# Tuning a minibinder against a BrnT family toxin

A phenylalanine on a beta strand is the landmark of this site on a bacterial BrnT family toxin. Our starting binder, a helical protein of 86 residues, lays its fourth helix against that residue and its first helix across the neighbouring strands and loops.

Target sequence: MITYEWDRRKETSNIRKHGISFHEASTVFLDIFSMTFFDPDHSDVEDRFITLGNTTTGLLLFVAHTDRGDSNRIISAREATRNERNAYEKNRQKR

Starting binder: MRELKRELLDIMDYLDTNDDLTKEEVREKVETAIELFEEFGYEKQLNQAKEVLAKIDEMEVDEIKDELQNIIIVVLVDIQEREEAQ

The two are predicted to dock like this:
């Protein structure tokens, strides 16, 4: 089972900056139409991912996260830009 | 294409995780994106980024960030589609 975690200070900053809690951001991982971009060339112990997906309340987010073994650490979350939304909708329609 | 993808993801992360970016700091990222688009042959996105740079003194910082992120995502999607076609 994969769990989600985050630094509370980073969540507070993200709410101030973007208006998005990491609790809400974590629900994008339930979106079967989400798109994930993986950083293939990193030297760190953690893989870096970006997921573009809808929350359970229907808000399209761009979520930065890392894999920490048994957990998924959320780093930042913001609403998708216009072109990011276009990419998500195009990908969804390919099905 | 992995180097390009990594560099563009680095720019996206920088823009999203740093507080109170200055216009100089975001200009630097626009210039970096221009170099990358030129090196890897993304002419349309190169021209779009050059247009941002040309009018950057008249733009708000948040507007510059939004435009740059809009340009970058198109390239990231293209890279991902190429990877999936292999």
């Amino acid at each position: 089972m994969i769990t989600y975690e985050w630094d509370r200070r980073k969540e507070t900053s993200n709410i101030r900056k973007h208006g998005i809690s990491f609790h809400e951001a974590s629900t994008v991982f339930l979106d079967i139409f989400s798109m994930t971009f993986f950083d293939p060339d990193h030297s760190d112990v953690e893989d870096r991912f970006i997921t573009l997906g809808n929350t359970t309340t229907g808000l399209l987010l761009f979520v930065a996260h890392t894999d920490r073994g048994d957990s998924n650490r959320i780093i930042s979350a913001r609403e998708a830009t216009r072109n990011e939304r276009n990419a998500y909708e195009k990908n969804r329609q390919k099905r | 294409m992995r180097e390009l993808k990594r560099e563009l993801l680095d720019i996206m992360d920088y823009l999203d995780t740093n507080d109170d970016l200055t216009k100089e700091e975001v200009r630097e990222k626009v210039e970096t994106a221009i170099e990358l688009f030129e090196e890897f042959g993304y002419e349309k996105q190169l021209n779009q980024a050059k247009e941002v740079l040309a009018k950057i003194d008249e733009m708000e910082v948040d507007e510059i960030k939004d435009e740059l992120q809009n340009i970058i995502i198109v390239v990231l999607v293209d890279i991902q589609e190429r990877e999936e076609a292999q």

Nothing here was measured in a lab: both the structures and the verdicts are computed predictions. Each variant makes one mutation in the best design so far and is compared with it. The landmark phenylalanine is the target's Phe37.

1. Met12Trp replaces a methionine in the binder's first helix that rests against the target's Phe62. The variant is predicted to bind far less tightly than the starting design. No reliable pose emerges, so there are no new contacts to inspect. Possibly the rigid indole cannot fit where a flexible methionine does.

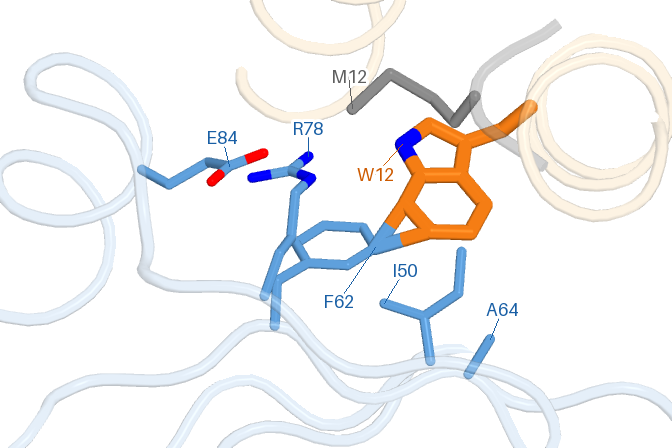
Met12Trp, with the old side chain in gray, the new one in orange, and target residues including Ile50, Phe62 and Arg78 in blue. The close-ups each come from a single predicted structure, whose polar contacts are dashed; only those that persist from model to model count as bonds in the text.

2. Asp16Ala trims a first-helix aspartate that forms a salt bridge with the target's Arg78 and a backbone hydrogen bond to its Lys17. The change is predicted to help binding greatly, and it is carried forward. Ala16 touches the target's Phe62, and its backbone now bonds to Ser76. Nearby, the binder's Leu9 moves from target Ile50 to Phe37 and Phe38, while its Met12 picks up Ile50. A small, nonpolar, helix-friendly residue may let the helix settle better against the sheet, outweighing the lost salt bridge.

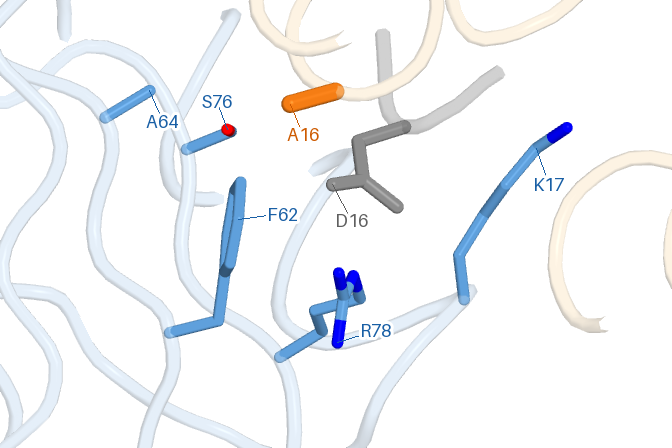
Asp16Ala, shown with the target's Lys17, Phe62, Ser76 and Arg78.

3. Ile73Phe puts a ring in the fourth helix, where isoleucine sits against the target's Phe37, Asn83 and Glu84. With this mutation, the binder is predicted to rank far below the best design so far. Phe73 keeps Phe37 and Glu84 and reaches target Leu52, but leaves Asn83, and the binder's Asn70 loses hydrogen bonds to that same residue. The ring probably disturbs how this helix seats against Asn83.

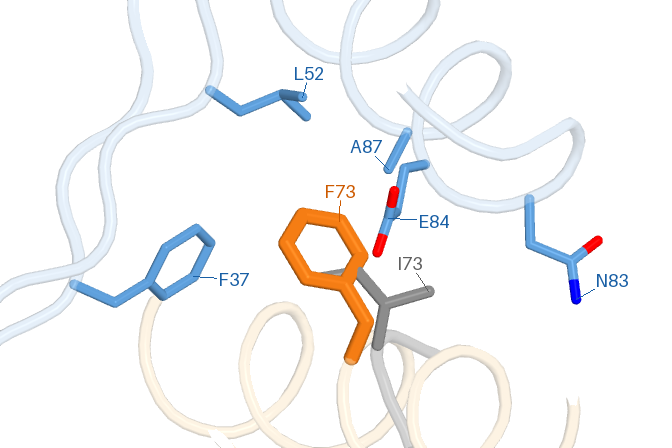
Ile73Phe among the target's Phe37, Leu52, Asn83 and Glu84.

4. Asn70Phe removes a fourth-helix asparagine that nestles against the target's Thr81 and Asn83 and hydrogen bonds to both, including the Asn83 backbone. The modelled complex is far weaker than that of the best design so far. The binder cannot be placed with confidence, but a likely cause is that a phenyl ring cannot replace the amide's hydrogen bonds.

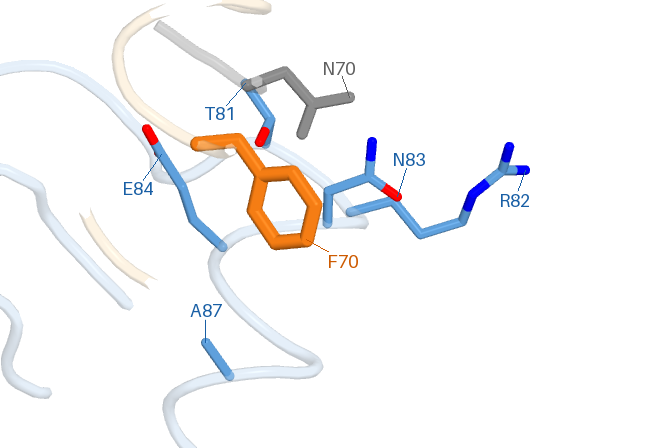
Asn70Phe beside the target's Thr81, Arg82, Asn83 and Glu84.

5. Val77Ile adds one carbon to a fourth-helix valine that leans on the target's Phe37. The change is predicted to hurt binding. Ile77 still touches Phe37 and also reaches target Ala87, so the contacts do not explain the loss. The space may simply suit the smaller side chain.

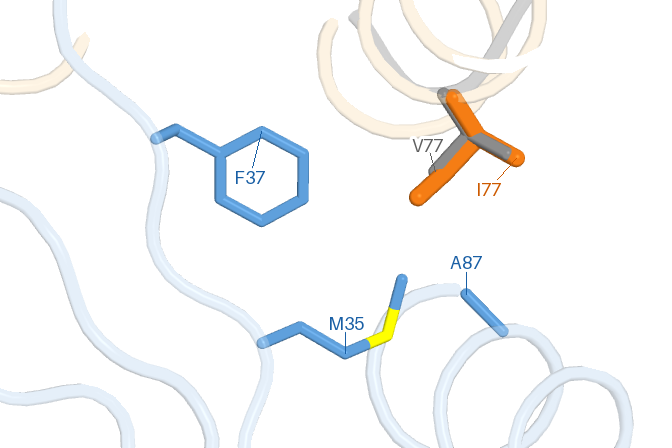
Val77Ile with the target's Met35, Phe37 and Ala87.

6. Asp13Phe replaces a first-helix aspartate that, in the best design so far, lies against the target's Arg48 and forms a salt bridge with it. With Asp13Phe, the binder is expected to rank above that design, and the mutation is carried forward alongside Asp16Ala. The ring keeps contact with Arg48 and spreads over the target's Ala64, His65, Thr66 and Ile75. Covering this patch of sheet plausibly pays more than a charge pair that competes with water.

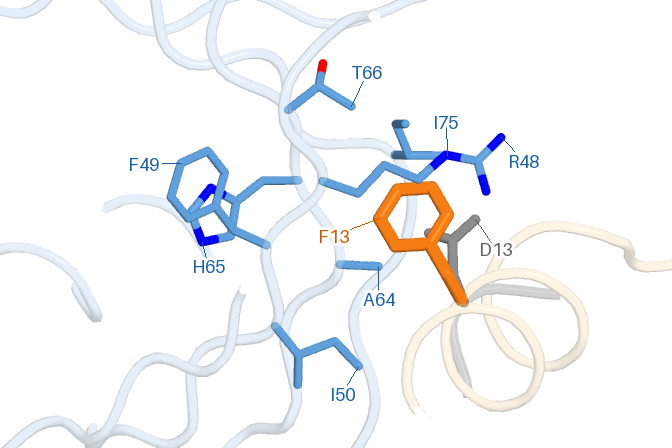
Asp13Phe with the target's Arg48, Ala64, His65, Thr66 and Ile75.

7. Arg2Lys alters the start of the first helix, where arginine makes a salt bridge with the target's Asp41. The variant is predicted to bind about as tightly as the best design so far, and is not kept. Lys2 only grazes Asp41, which suggests that this peripheral salt bridge contributes little.

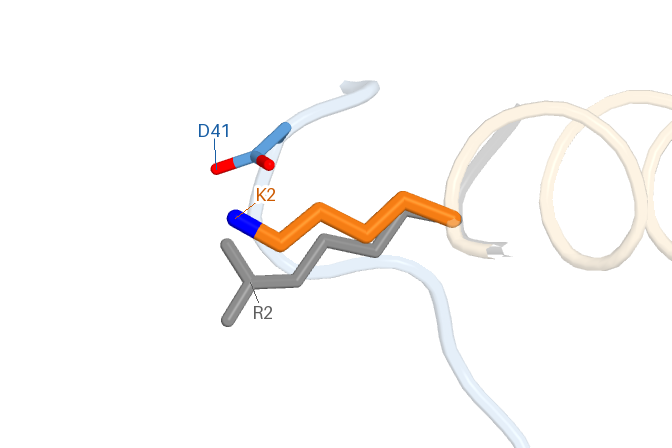
Arg2Lys near the target's Asp41.

8. Ile73Tyr returns to the isoleucine that contacts the target's Phe37, Asn83 and Glu84. The computed effect is weaker binding. Tyr73 holds on to Phe37 and Glu84 and adds target Leu52, Phe62 and Ala87, while the binder's Asp19 gains a backbone hydrogen bond to target Lys17. Like phenylalanine, however, tyrosine gives up Asn83. The original fit seems to matter more than a wider reach.

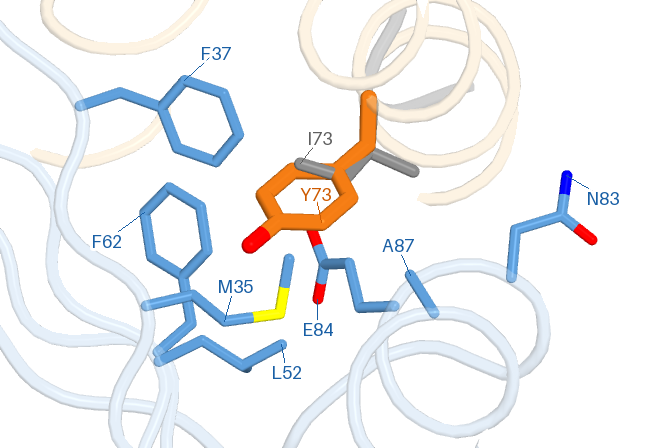
Ile73Tyr among the target's Phe37, Leu52, Phe62, Asn83, Glu84 and Ala87.

9. Asp10Glu lengthens a first-helix acid that pairs with the target's Arg48. With this mutation, the binder is predicted to rank alongside the best design so far, so Asp10 stays. Glu10 has no lasting contact with the target, and the salt bridge therefore looks dispensable.

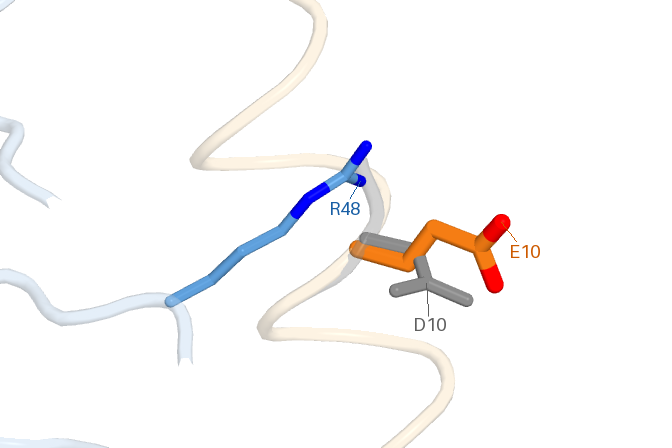
Asp10Glu near the target's Arg48.

10. Asn70Tyr puts a ring bearing a hydroxyl in place of the asparagine bonded to the target's Thr81 and Asn83. The complex is predicted to be far less tight than with the best design so far. Tyr70 lies against target Asn83 and Glu84 without hydrogen bonding. The binder's Asp66 now meets Thr81, but its Ile73 comes away from Phe37 and Asn83, and its Thr17 loses a bond to target Lys10. The ring appears both to remove a polar anchor and to unsettle the surrounding packing.

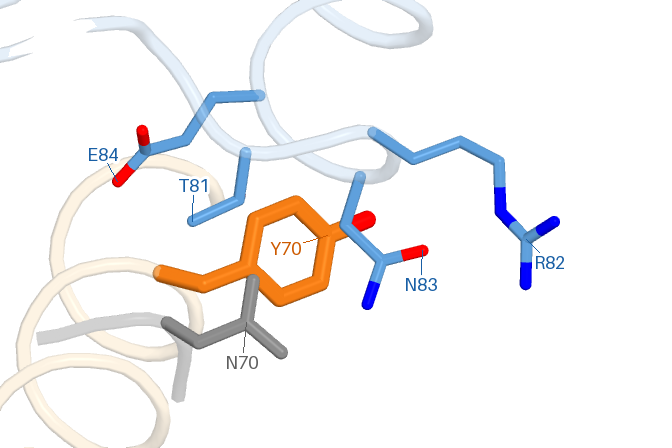
Asn70Tyr beside the target's Thr81, Arg82, Asn83 and Glu84.

11. Glu7Arg reverses the charge of a first-helix residue that makes no consistent contact with the target. The change is predicted to be neutral for binding and is left behind. Arg7 finds no steady partner either, which probably explains why either charge will do.

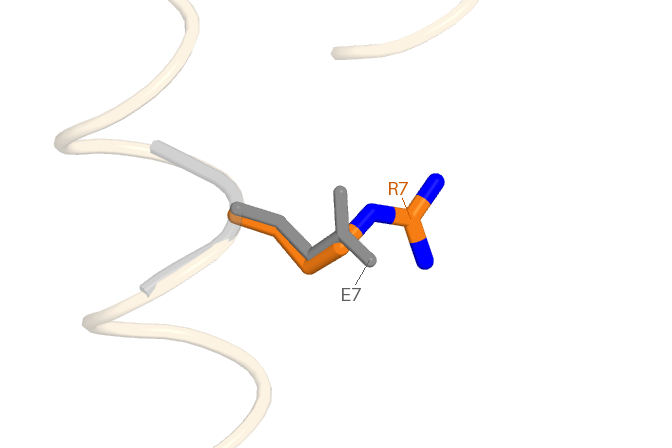
Glu7Arg on the binder, with no target residue close enough to draw.

12. Ile73Leu keeps the size but moves the branch point of the side chain touching the target's Phe37, Asn83 and Glu84. With leucine, the binder is expected to rank below the best design so far. Leu73 retains Phe37 and Glu84 but loses Asn83, and the binder's Asn70 loses its hydrogen bonds to Asn83 too. Since the two side chains are isomers, shape is the likely issue.

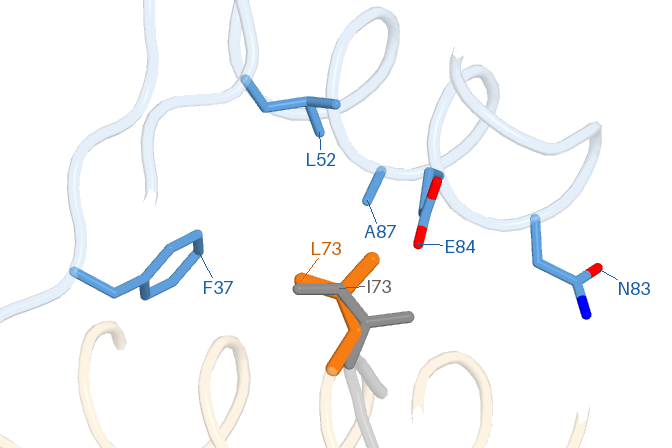
Ile73Leu among the target's Phe37, Leu52, Asn83 and Glu84.

13. Asp19Leu changes a residue in the loop after the first helix that hydrogen bonds to the target's Ser13. The modelled complex is about as tight as that of the best design so far, which stays unchanged. Leu19 rests on target Ser13 and Lys17, while the binder's Thr17 loses its backbone bond to target Lys10. The new packing may roughly offset the lost hydrogen bonds.

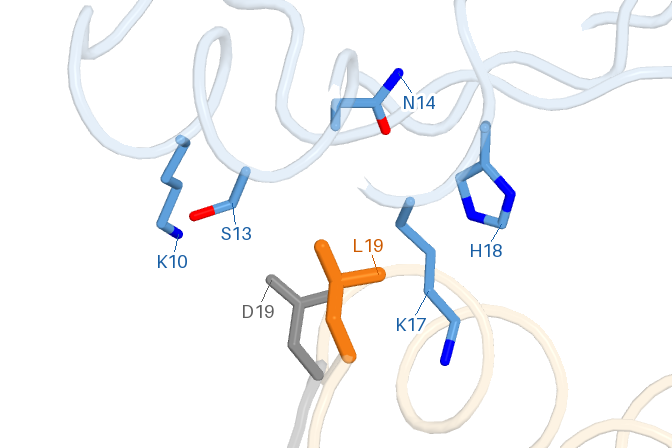
Asp19Leu with the target's Lys10, Ser13 and Lys17.

14. Gln80Lys adds a positive charge late in the fourth helix, where glutamine touches the target's Phe37. The change is computed to be neutral for binding and is not adopted. Lys80 keeps Phe37, reaches target Met35 and hydrogen bonds to the backbone of Thr36. These additions may only repay the cost of pinning down a flexible, charged side chain.

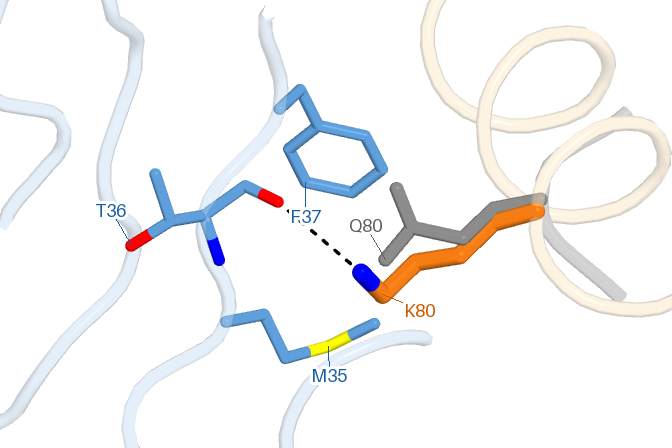
Gln80Lys beside the target's Met35, Thr36 and Phe37.

15. Phe13Glu puts an acid in place of the ring covering the target's Arg48, Ala64, His65, Thr66 and Ile75. With glutamate here, the binder is predicted to fall below the best design so far. Glu13 touches only target Arg48 and Ile50, with no salt bridge. The binder's Arg6 and Leu9 also leave target Asp39, and its Asn70 loses a hydrogen bond to Asn83. Both acids tried here trail phenylalanine, suggesting that this patch prefers broad nonpolar cover despite the nearby arginine.

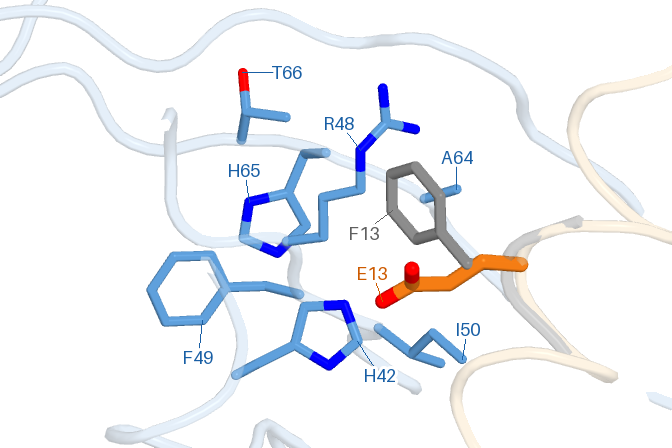
Phe13Glu with the target's Arg48, Ile50, Ala64, His65 and Thr66.

16. Thr17Ser removes a methyl group from a first-helix threonine that touches the target's Ile75 and bonds through its backbone to Lys10. The variant is expected to bind about as tightly as the best design so far, and threonine stays. Ser17 keeps the backbone bond, but neither it nor the binder's Phe13 now reaches Ile75. That edge of the patch seems to matter little.

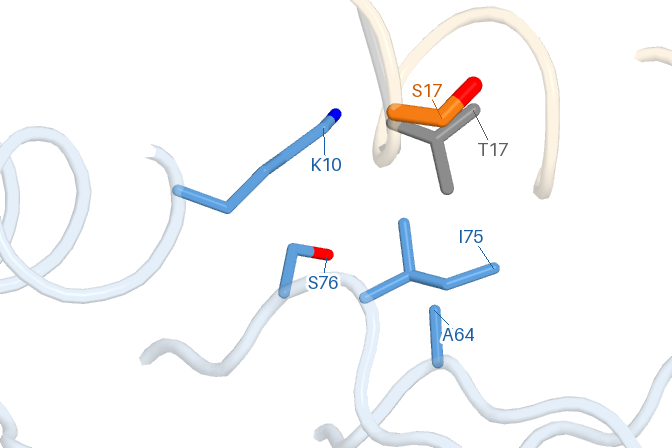
Thr17Ser near the target's Lys10, Ala64, Ile75 and Ser76.

17. Val30Ile enlarges a residue in the binder's second helix that has no stable contact with the target. The predicted effect on binding is neutral, so valine remains. Ile30 also stays out of the interface, and the binder presumably accommodates the extra carbon.

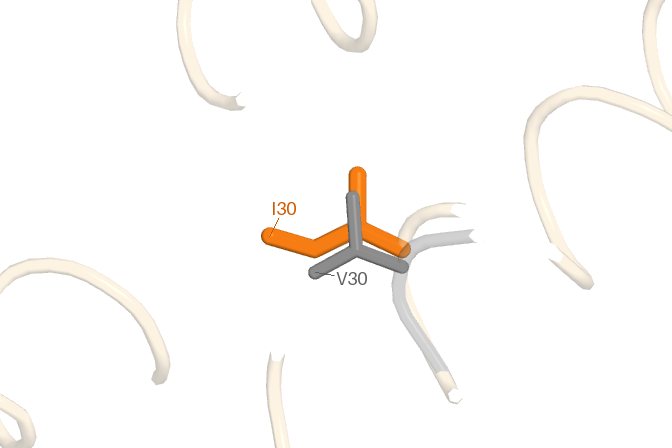
Val30Ile on the binder, with no target residue near enough to show.

18. Asn70His offers another hydrogen-bonding side chain in place of the asparagine that engages the target's Thr81 and Asn83. With histidine, the binder is predicted to rank far below the best design so far. His70 still touches and hydrogen bonds to Asn83, but loses Thr81 and the bond to the Asn83 backbone. A new salt bridge from binder Arg6 to target Asp41 and contact between binder Val77 and target Ala87 do not compensate. The site probably needs the size and geometry of asparagine's amide as well as its polarity.

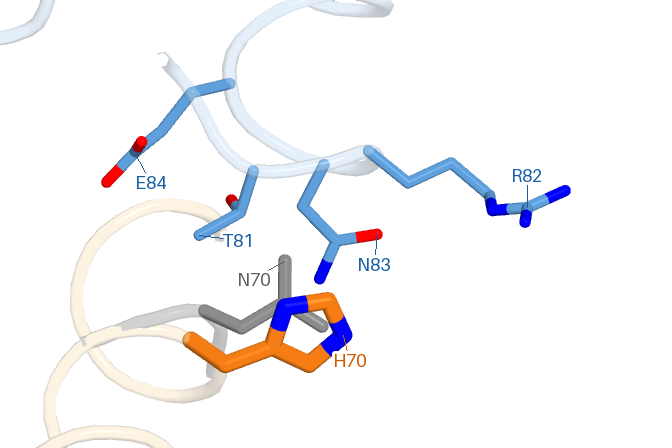
Asn70His beside the target's Thr81, Arg82, Asn83 and Glu84.

The best design overall is Asp13Phe/Asp16Ala, which is predicted to bind far better than the starting binder.

Final binder: MRELKRELLDIMFYLATNDDLTKEEVREKVETAIELFEEFGYEKQLNQAKEVLAKIDEMEVDEIKDELQNIIIVVLVDIQEREEAQ

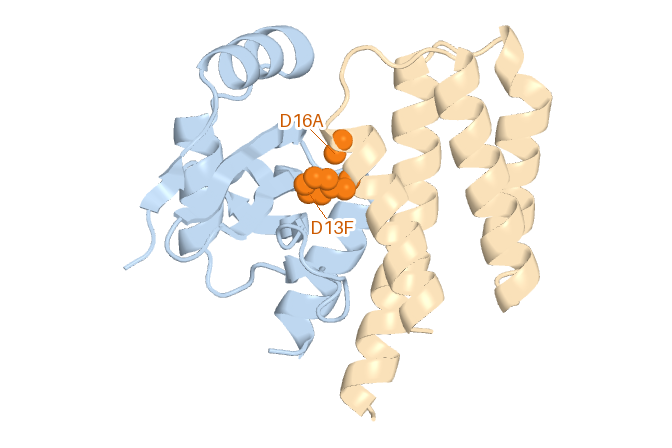
The whole final complex, with the target in pale blue, the binder in pale orange and the Asp13Phe/Asp16Ala side chains as orange spheres.

So what does this target want from a binder? On the first helix, the predictions favor a nonpolar face with carefully sized side chains: phenylalanine at position 13 over the target's Arg48 and Ala64 to Thr66, a small alanine at 16 beside its Phe62, and methionine at 12 against its Ile50 and Phe62. On the fourth helix, they favor asparagine at 70, hydrogen bonded to the target's Thr81 and Asn83, together with compact beta-branched residues: isoleucine at 73, spanning target Phe37 and Asn83, and valine at 77 on Phe37. Binder positions 2, 7, 10, 17, 19, 30 and 80 each tolerate the one substitution tried, with no predicted gain.

The predictions argue against acids at binder position 13, aspartate at 16, tryptophan at 12, rings at 70 or 73, and even the modest swaps to leucine at 73 and isoleucine at 77. Across this surface, they favor a well-matched shape over an extra contact or a salt bridge.